Nanobody mutations against a Paenibacillus DUF1292 domain-containing protein

Target, the DUF1292 domain-containing protein from Paenibacillus: MSTDEGIRFIERLKSVYGDAVEMTDERGKSRTWSLVAEFEYRGRAYAVLQPGEGRDAEPDLFRIVPEGDNGWQLETIDDDEEWEDVMERYDEIAFADQF

Starting nanobody, numbered sequentially along the chain: EVQLVESGGGVVQPGRSLRLSCAASGFTFSDYLMHWVRQAPGKGLEWIGYIGSEGNTNYNPSLKSLVTISRDDSTNTLYLQMNSLRAEDTAIYYCAKSKYKYYINPTSLDNLYWGKGTLVTVSS

Predicted starting complex, target first:
């Protein structure tokens, strides 16, 4: 007996925006973020994004939510337990894919 | 509860200036992009611009020379300064708060909390 509780990779952002998105933060500043991965996990859609211009910028995790006609938005994850649960699961799979 | 209350609308003559205010409550004002949007009679919504928590602004290019957005985080107040008003600037003007802290398309109107609006009528 198995359950499918894992990550399912998707291409929601990639199909609309390609390999990078420009995002504006609450300060009104825009920067390019590289799309590292997008996936569903436990009934929610997530994206891993990396700031494209930082030398040592660490990737961050966002929820993907729908916006209007065929668009998407990114919601910050204020719940640290959610963030850590999803990121740890993603990291486990990313390491496994490296052999 | 998020509340956004616009004021300063009314009837003005063409060529005059007008300053609108928006009193915000129910959220941490300094954490969010704040927007002005307008709707002329019989027309769709038109995004005017936004201002970020550090004062960085972005404007609809067609309105950029006519408007200035500012905010005062100590009083939780958003402002719209409009200059050289024309009859076509007659509209209901709305203050709006972003639902999210990050935006892929920050000019999109779909994910905003809206104020009640204030009517500006530009008429001779």
């Amino acid at each position: 007996m198995s359950t499918d509780e894992g990550i399912r990779f998707i291409e929601r952002l990639k199909s609309v925006y390609g390999d990078a998105v420009e995002m504006t933060d609450e300060r009104g500043k825009s920067r390019t973020w590289s799309l590292v991965a997008e996936f569903e996990y436990r009934g929610r859609a997530y994206a891993v994004l990396q700031p494209g211009e930082g030398r040592d910028a660490e990737p961050d995790l966002f929820r993907i939510v729908p916006e209007g006609d065929n668009g998407w938005q990114l919601e910050t994850i204020d719940d640290d337990e959610e963030w850590e649960d999803v990121m740890e699961r993603y990291d486990e799979i990313a390491f496994a894919d490296q052999f | 509860e998020v509340q956004l209350v616009e004021s300063g609308g009314g009837v003005v003559q063409p060529g005059r200036s007008l300053r609108l205010s928006c009193a915000a409550s129910g959220f941490t004002f300094s954490d969010y992009l704040m927007h002005w949007v307008r709707q002329a009679p019989g027309k769709g919504l038109e995004w005017i611009g936004y201002i970020g928590s550090e004062g960085n602004t972005n404007y609809n290019p067609s309105l950029k020379s006519l408007v200035t957005i500012s905010r005062d985080d100590s009083t939780n107040t958003l402002y719209l300064q409009m200059n050289s008003l024309r009859a076509e600037d007659t509209a209901i003007y709305y203050c709006a708060k972003s639902k999210y802290k990050y935006y892929i398309n920050p000019t999109s109107l779909d994910n905003l909390y809206w104020g009640k609006g204030t009517l500006v009528t530009v008429s001779s």

All structures and binding outcomes here come from prediction rather than measurement.

1. With the starting nanobody as the baseline, what does I104H in CDR3 do? Result: Computed binding goes down. I104 rests against target Y17, M23 and L74, and its backbone hydrogen-bonds to target Q73. The mutant cannot be placed reliably on the target, so its contacts are unknown, but a polar imidazole ring probably suits this hydrophobic patch less well than isoleucine.

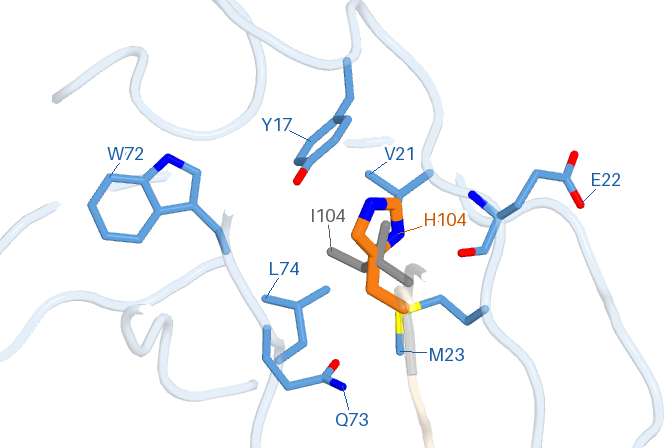
I104H beside target Y17, V21, E22, M23, W72, Q73 and L74, with the old side chain gray, the new one orange and target residues blue. Here and below, any dashes link polar atoms that lie close in one sampled model; the discussion ignores those that don't recur across predictions.

2. How does the CDR3 mutation Y103I compare with the baseline? Result: The modelled interface improves greatly, and this mutant becomes the baseline. Isoleucine keeps the main-chain hydrogen bond with target T24 but gives up tyrosine's contact with target Q73. Further along the loop, binder N111 comes against target E67, while binder D110 loses its hydrogen bond to the backbone of target G68. Removing the bulky ring may let CDR3 settle differently, although the contacts do not readily explain so large a gain.

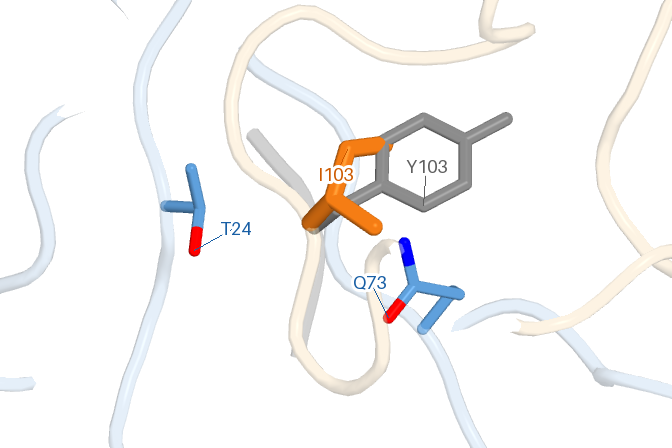
Y103I with target T24 and Q73.

3. What happens when G55D adds a carboxylate to CDR2? Result: Computed binding goes up, and G55D joins Y103I in the baseline. Neither glycine nor aspartate stays in contact with the target here. The neighboring binder residue N56, however, shifts its hydrogen bond from the backbone of target G28 to that of R27 and gains contact with target K29. The benefit may therefore be indirect, through a change in loop shape.

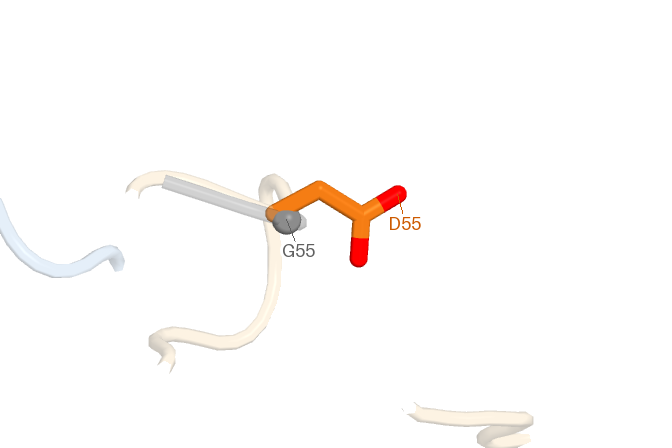
G55D, with no target residue near enough to be drawn.

4. What is the effect of a polar amide in CDR3, introduced by I103Q? Result: Computed binding is about the same, and the baseline keeps I103. Glutamine preserves the main-chain hydrogen bond with target T24, though the bond from binder I104's backbone to target Q73 disappears. Position 103 seems to engage the target mainly through its backbone, which would explain why such different side chains serve equally well.

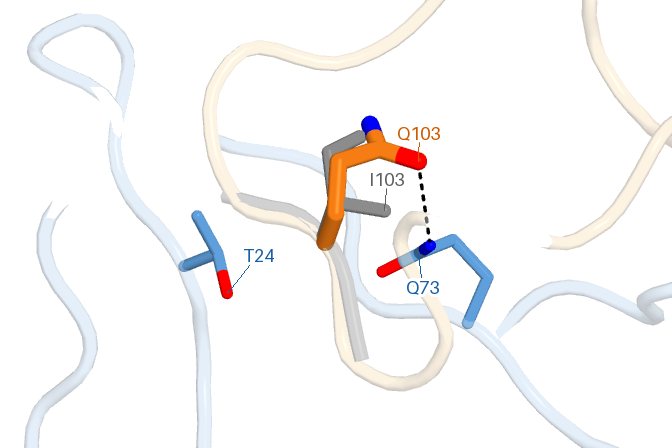
I103Q alongside target T24 and Q73.

5. How does the complex respond to Y100V in CDR3? Result: The mutation is predicted to destabilize the complex substantially and is dropped. Y100 lies across target V65, Q73 and E75. Valine still meets Q73 and E75 but no longer reaches V65, and binder N56 loses contact with target K29. A broad aromatic ring can cover both a hydrophobic side chain and the carbon stems of polar ones, a span that valine apparently cannot match.

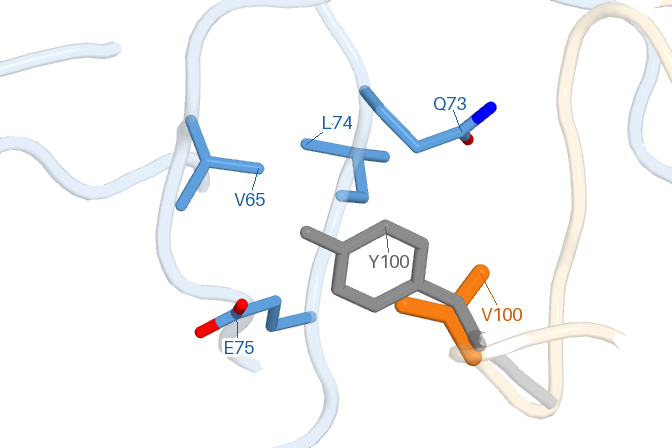
Y100V near target V65, Q73, L74 and E75.

6. What follows when S108A removes a hydroxyl from CDR3? Result: The modelled interface fares about as well as before, and the baseline stands. S108 hydrogen-bonds to target E67, whereas alanine makes no lasting contact with the target. That bond appears to contribute little, perhaps because water can satisfy the glutamate just as well.

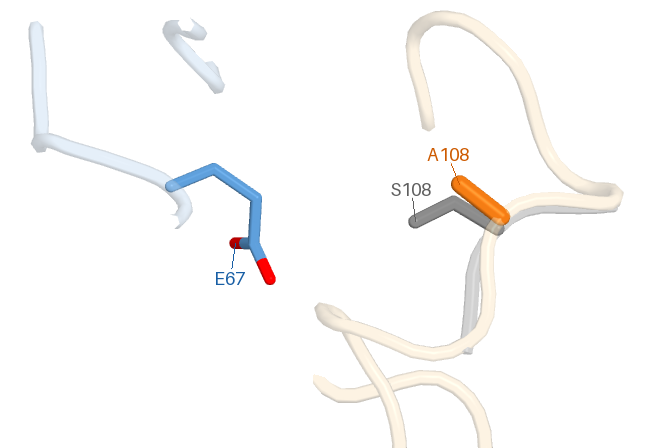
S108A and target E67.

7. What does N105P do in the middle of CDR3? Result: The modelled interface deteriorates sharply, so N105 stays. Asparagine has no persistent target contact, and proline only grazes target E22 and T24. Meanwhile, binder P106 loses its packing against target T24 and binder D110 its packing against target E67, although binder L33 gains contact with target D25. Proline restricts the backbone and lacks an amide hydrogen, so it probably distorts the loop that positions its neighbors.

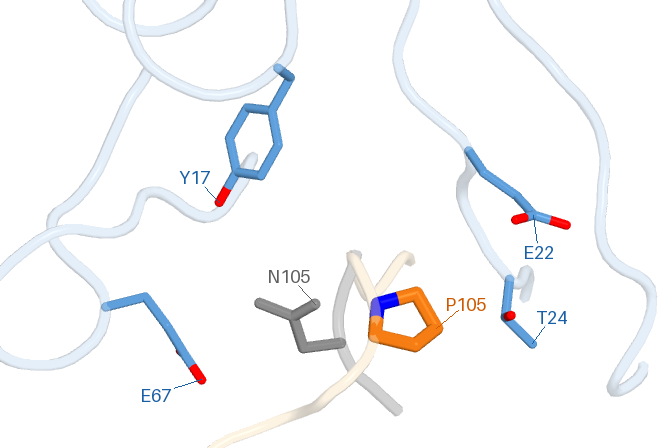
N105P with target Y17, E22, T24 and E67.

8. How does the mutant S108N, with an amide in place of a CDR3 hydroxyl, fare? Result: Computed binding holds roughly level, and S108 is retained. Asparagine loses the hydrogen bond to target E67 and finds no regular partner of its own. Binder N56 also parts from target K29, while the negative charge of binder D110 is no longer close to target E67. These changes may offset one another, but as with alanine, the serine's bond looks dispensable.

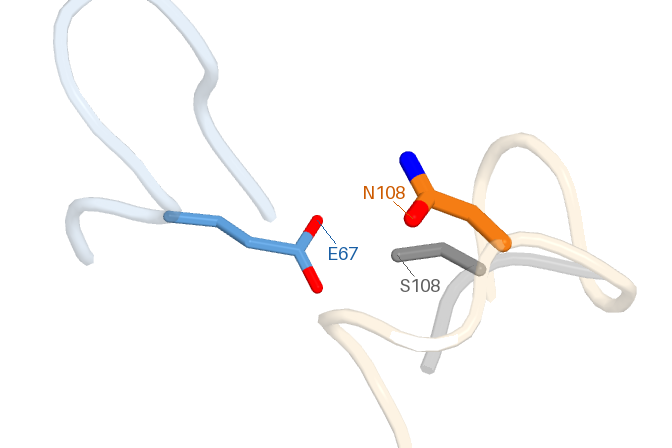
S108N beside target E67.

9. What comes of placing an aromatic ring in CDR3 with I104F? Result: Computed binding goes down steeply, and the mutation is not kept. In the baseline, I104 nestles among target Y17, V21, M23, Q73 and L74. Phenylalanine touches all of these and also target L13 and W72, but the backbone hydrogen bond to Q73 is lost. The larger ring may push the main chain out of position, so touching more residues need not mean a better fit.

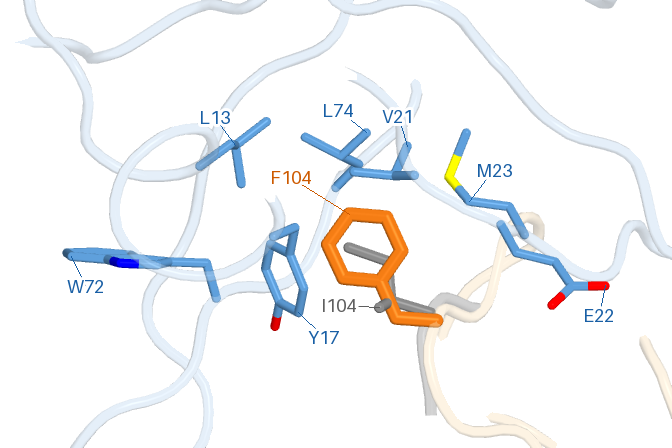
I104F among target L13, Y17, V21, E22, M23, W72 and L74.

10. How does I103S, which puts a small polar side chain in CDR3, affect the design? Result: It is predicted to leave the stability of the complex about the same, and I103 remains. The main-chain hydrogen bond with target T24 persists, and binder D110 no longer holds its charge near target E67. Since isoleucine, glutamine and serine perform alike, the earlier gain at this position probably owes more to removing tyrosine than to adding isoleucine.

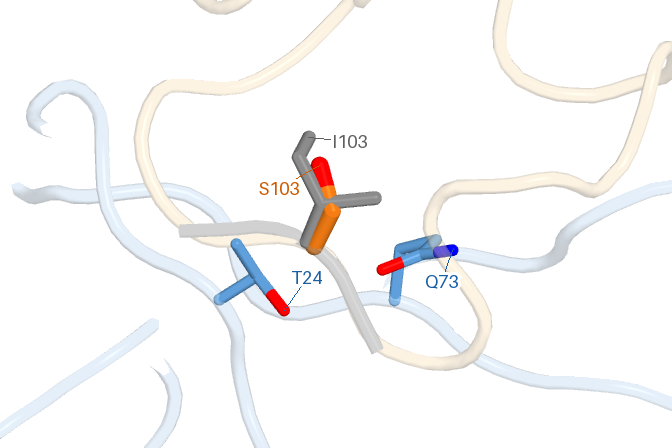
I103S next to target T24 and Q73.

11. What is the outcome of Y100T in CDR3? Result: The modelled interface deteriorates markedly, and the baseline keeps Y100. Threonine retains contact with target E75 but loses target V65 and Q73. The like charges of binder D110 and target E67 separate, evidently without making up the loss. Threonine is about the size of valine and likely shares its lack of reach, and its hydroxyl is no substitute for the whole tyrosine.

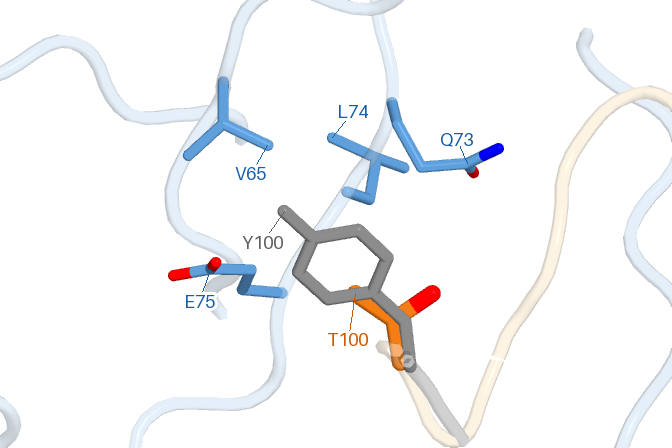
Y100T with target V65, Q73, L74 and E75.

12. What happens when G52L gives a CDR2 glycine a branched side chain? Result: This is predicted to destabilize the complex severely, and G52 stays. Glycine lightly brushes the target loop at E26, R27 and G28. The mutant has no dependable bound arrangement to inspect, but leucine plausibly crowds the place where CDR2 and this loop approach each other.

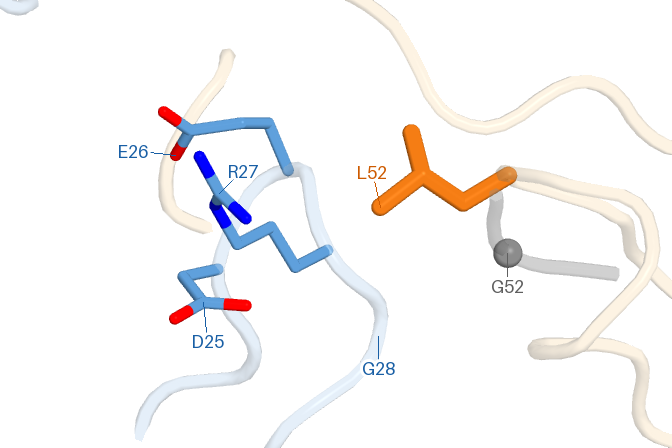
G52L near target D25, E26, R27 and G28.

13. How does I104Y in CDR3 compare with the baseline? Result: Computed binding goes down by a wide margin, so I104 is retained. The prediction gives no trustworthy placement for the mutant, leaving it unclear what becomes of isoleucine's hydrophobic contacts and its backbone bond to target Q73. Together with histidine and phenylalanine, tyrosine suggests that the patch around target Y17, M23 and L74 prefers a compact aliphatic group to a ring, whether polar or not.

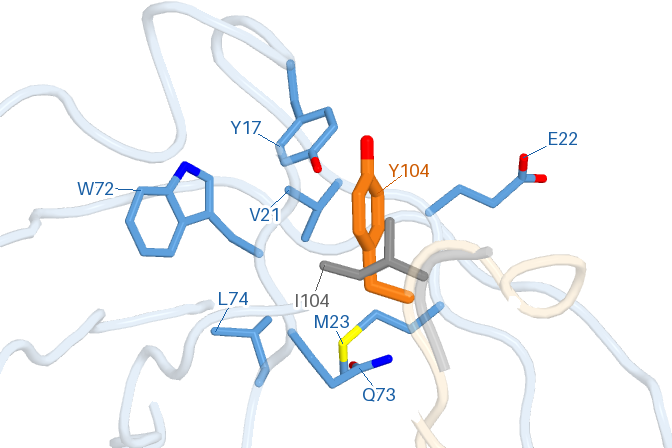
I104Y among target Y17, V21, E22, M23, W72, Q73 and L74.

14. What does Y102M do by exchanging a CDR3 ring for a flexible chain? Result: Computed binding is essentially unchanged, and the baseline keeps Y102. Tyrosine sits against target M23, D25, W33, F62 and T76, while methionine keeps only M23, D25 and W33. Its pliable, sulfur-containing chain generally pairs well with aromatic rings and may cover the part of this site that matters most.

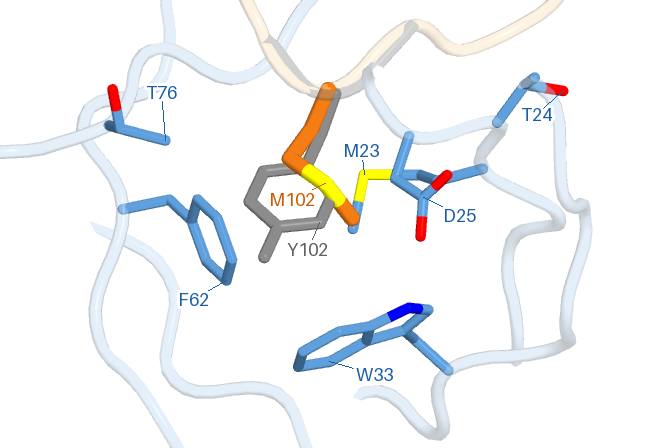
Y102M with target M23, T24, D25, W33, F62 and T76.

15. What is the effect of S30T in CDR1? Result: The modelled interface neither improves nor deteriorates appreciably, and S30 remains. Serine and threonine both make only glancing contact with target E26. The added methyl group presumably finds little to engage at this edge of the interface.

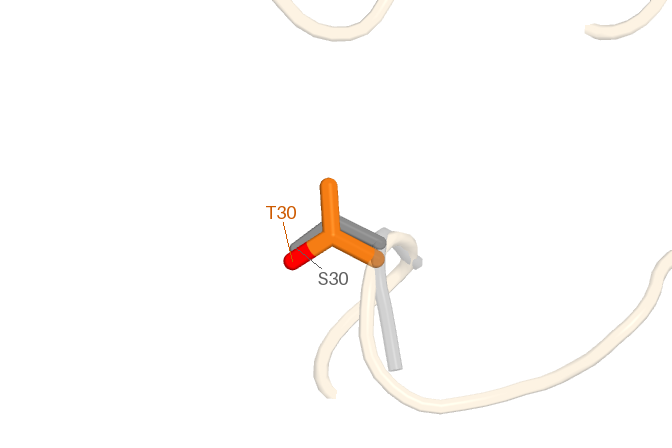
S30T, with no target residue within drawing distance.

16. How does the design fare with Y100N in CDR3? Result: Computed binding goes down, and the mutant is set aside. Like threonine, asparagine touches target E75 but not V65 or Q73, and the charge of binder D110 is no longer near target E67. The loss again points to the value of the ring's coverage. The contacts do not explain why asparagine costs less than valine or threonine.

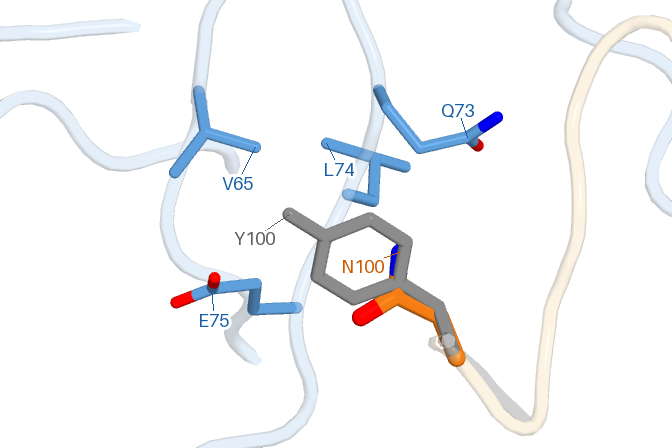
Y100N beside target V65, Q73, L74 and E75.

17. What follows when N56D turns a CDR2 amide into an acid? Result: The predicted stability of the complex hardly moves, and N56 stays. Both side chains lie against target G28 and K29. Aspartate forms a salt bridge with K29 but lacks asparagine's hydrogen bond to the backbone of target R27. One polar interaction seems to replace another of similar worth.

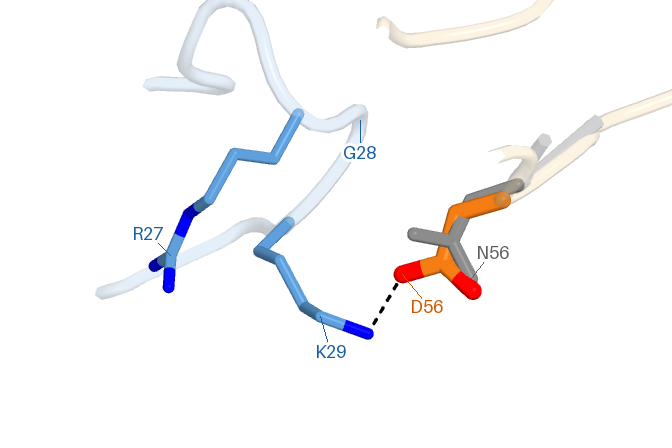
N56D with target R27, G28 and K29.

18. How does the complex respond when N111G removes a CDR3 side chain? Result: Computed binding stays about level, and the baseline is unchanged. N111 both leans on target E67 and hydrogen-bonds to it, whereas glycine scarcely reaches it. As at binder position 108, an individual bond to this glutamate appears to add little.

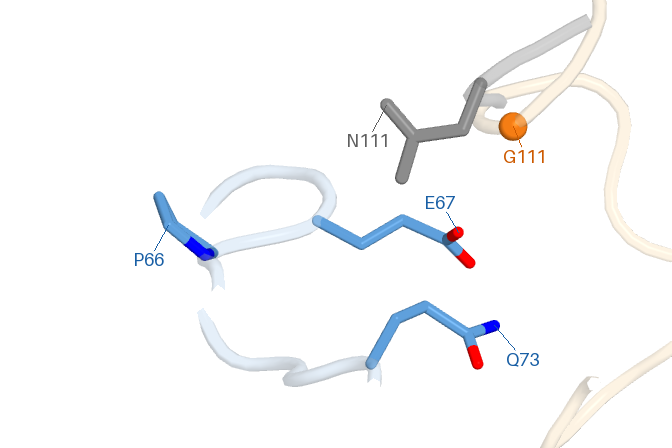
N111G near target P66, E67 and Q73.

19. What does a positive charge in CDR1, introduced by S30R, do? Result: The modelled interface is about as good as before, and S30 is kept. Arginine could in principle pair with target E26, but like serine it only skims that residue, with no salt bridge. An opposite charge nearby seems insufficient without a suitable geometry.

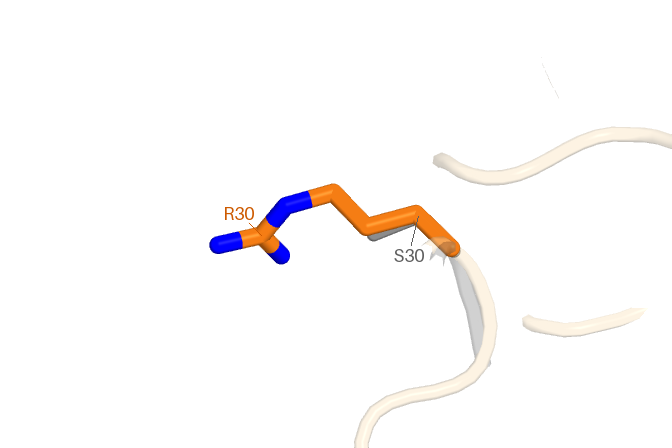
S30R, with no target residue close enough to appear.

The best design overall carries Y103I and G55D. Its computed binding is far above that of the starting nanobody, and its interface is predicted with moderate confidence.

Final nanobody: EVQLVESGGGVVQPGRSLRLSCAASGFTFSDYLMHWVRQAPGKGLEWIGYIGSEDNTNYNPSLKSLVTISRDDSTNTLYLQMNSLRAEDTAIYYCAKSKYKYIINPTSLDNLYWGKGTLVTVSS

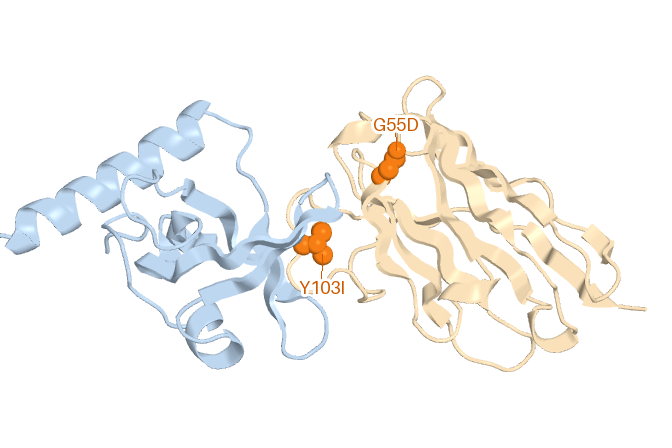
The whole final complex, with the target pale blue, the binder pale orange and the side chains introduced by Y103I and G55D as orange spheres.

For this target, the predictions favor a binder anchored by CDR3. They favor a broad tyrosine ring at binder position 100, spanning target V65, Q73 and E75, and a compact isoleucine at 104, seated among target Y17, V21, M23 and L74 with its backbone bonded to Q73. Binder position 102 can use tyrosine or methionine against target M23, D25 and W33. Binder position 103 pairs through its backbone with target T24 and does better with isoleucine than tyrosine, with glutamine and serine about equal to isoleucine.

In CDR2, the predictions favor glycine at 52 beside the target's E26 to G28 stretch, aspartate at 55, and either asparagine or aspartate at 56. The final model also retains a main-chain bond between binder S53 and target E26 and a salt bridge between binder E54 and target K29, though no mutant tests them. The mutations tried at binder positions 30, 108 and 111 make little predicted difference. The changes to avoid are short side chains at 100, aromatic rings at 104, proline at 105 and a bulky residue such as leucine at 52.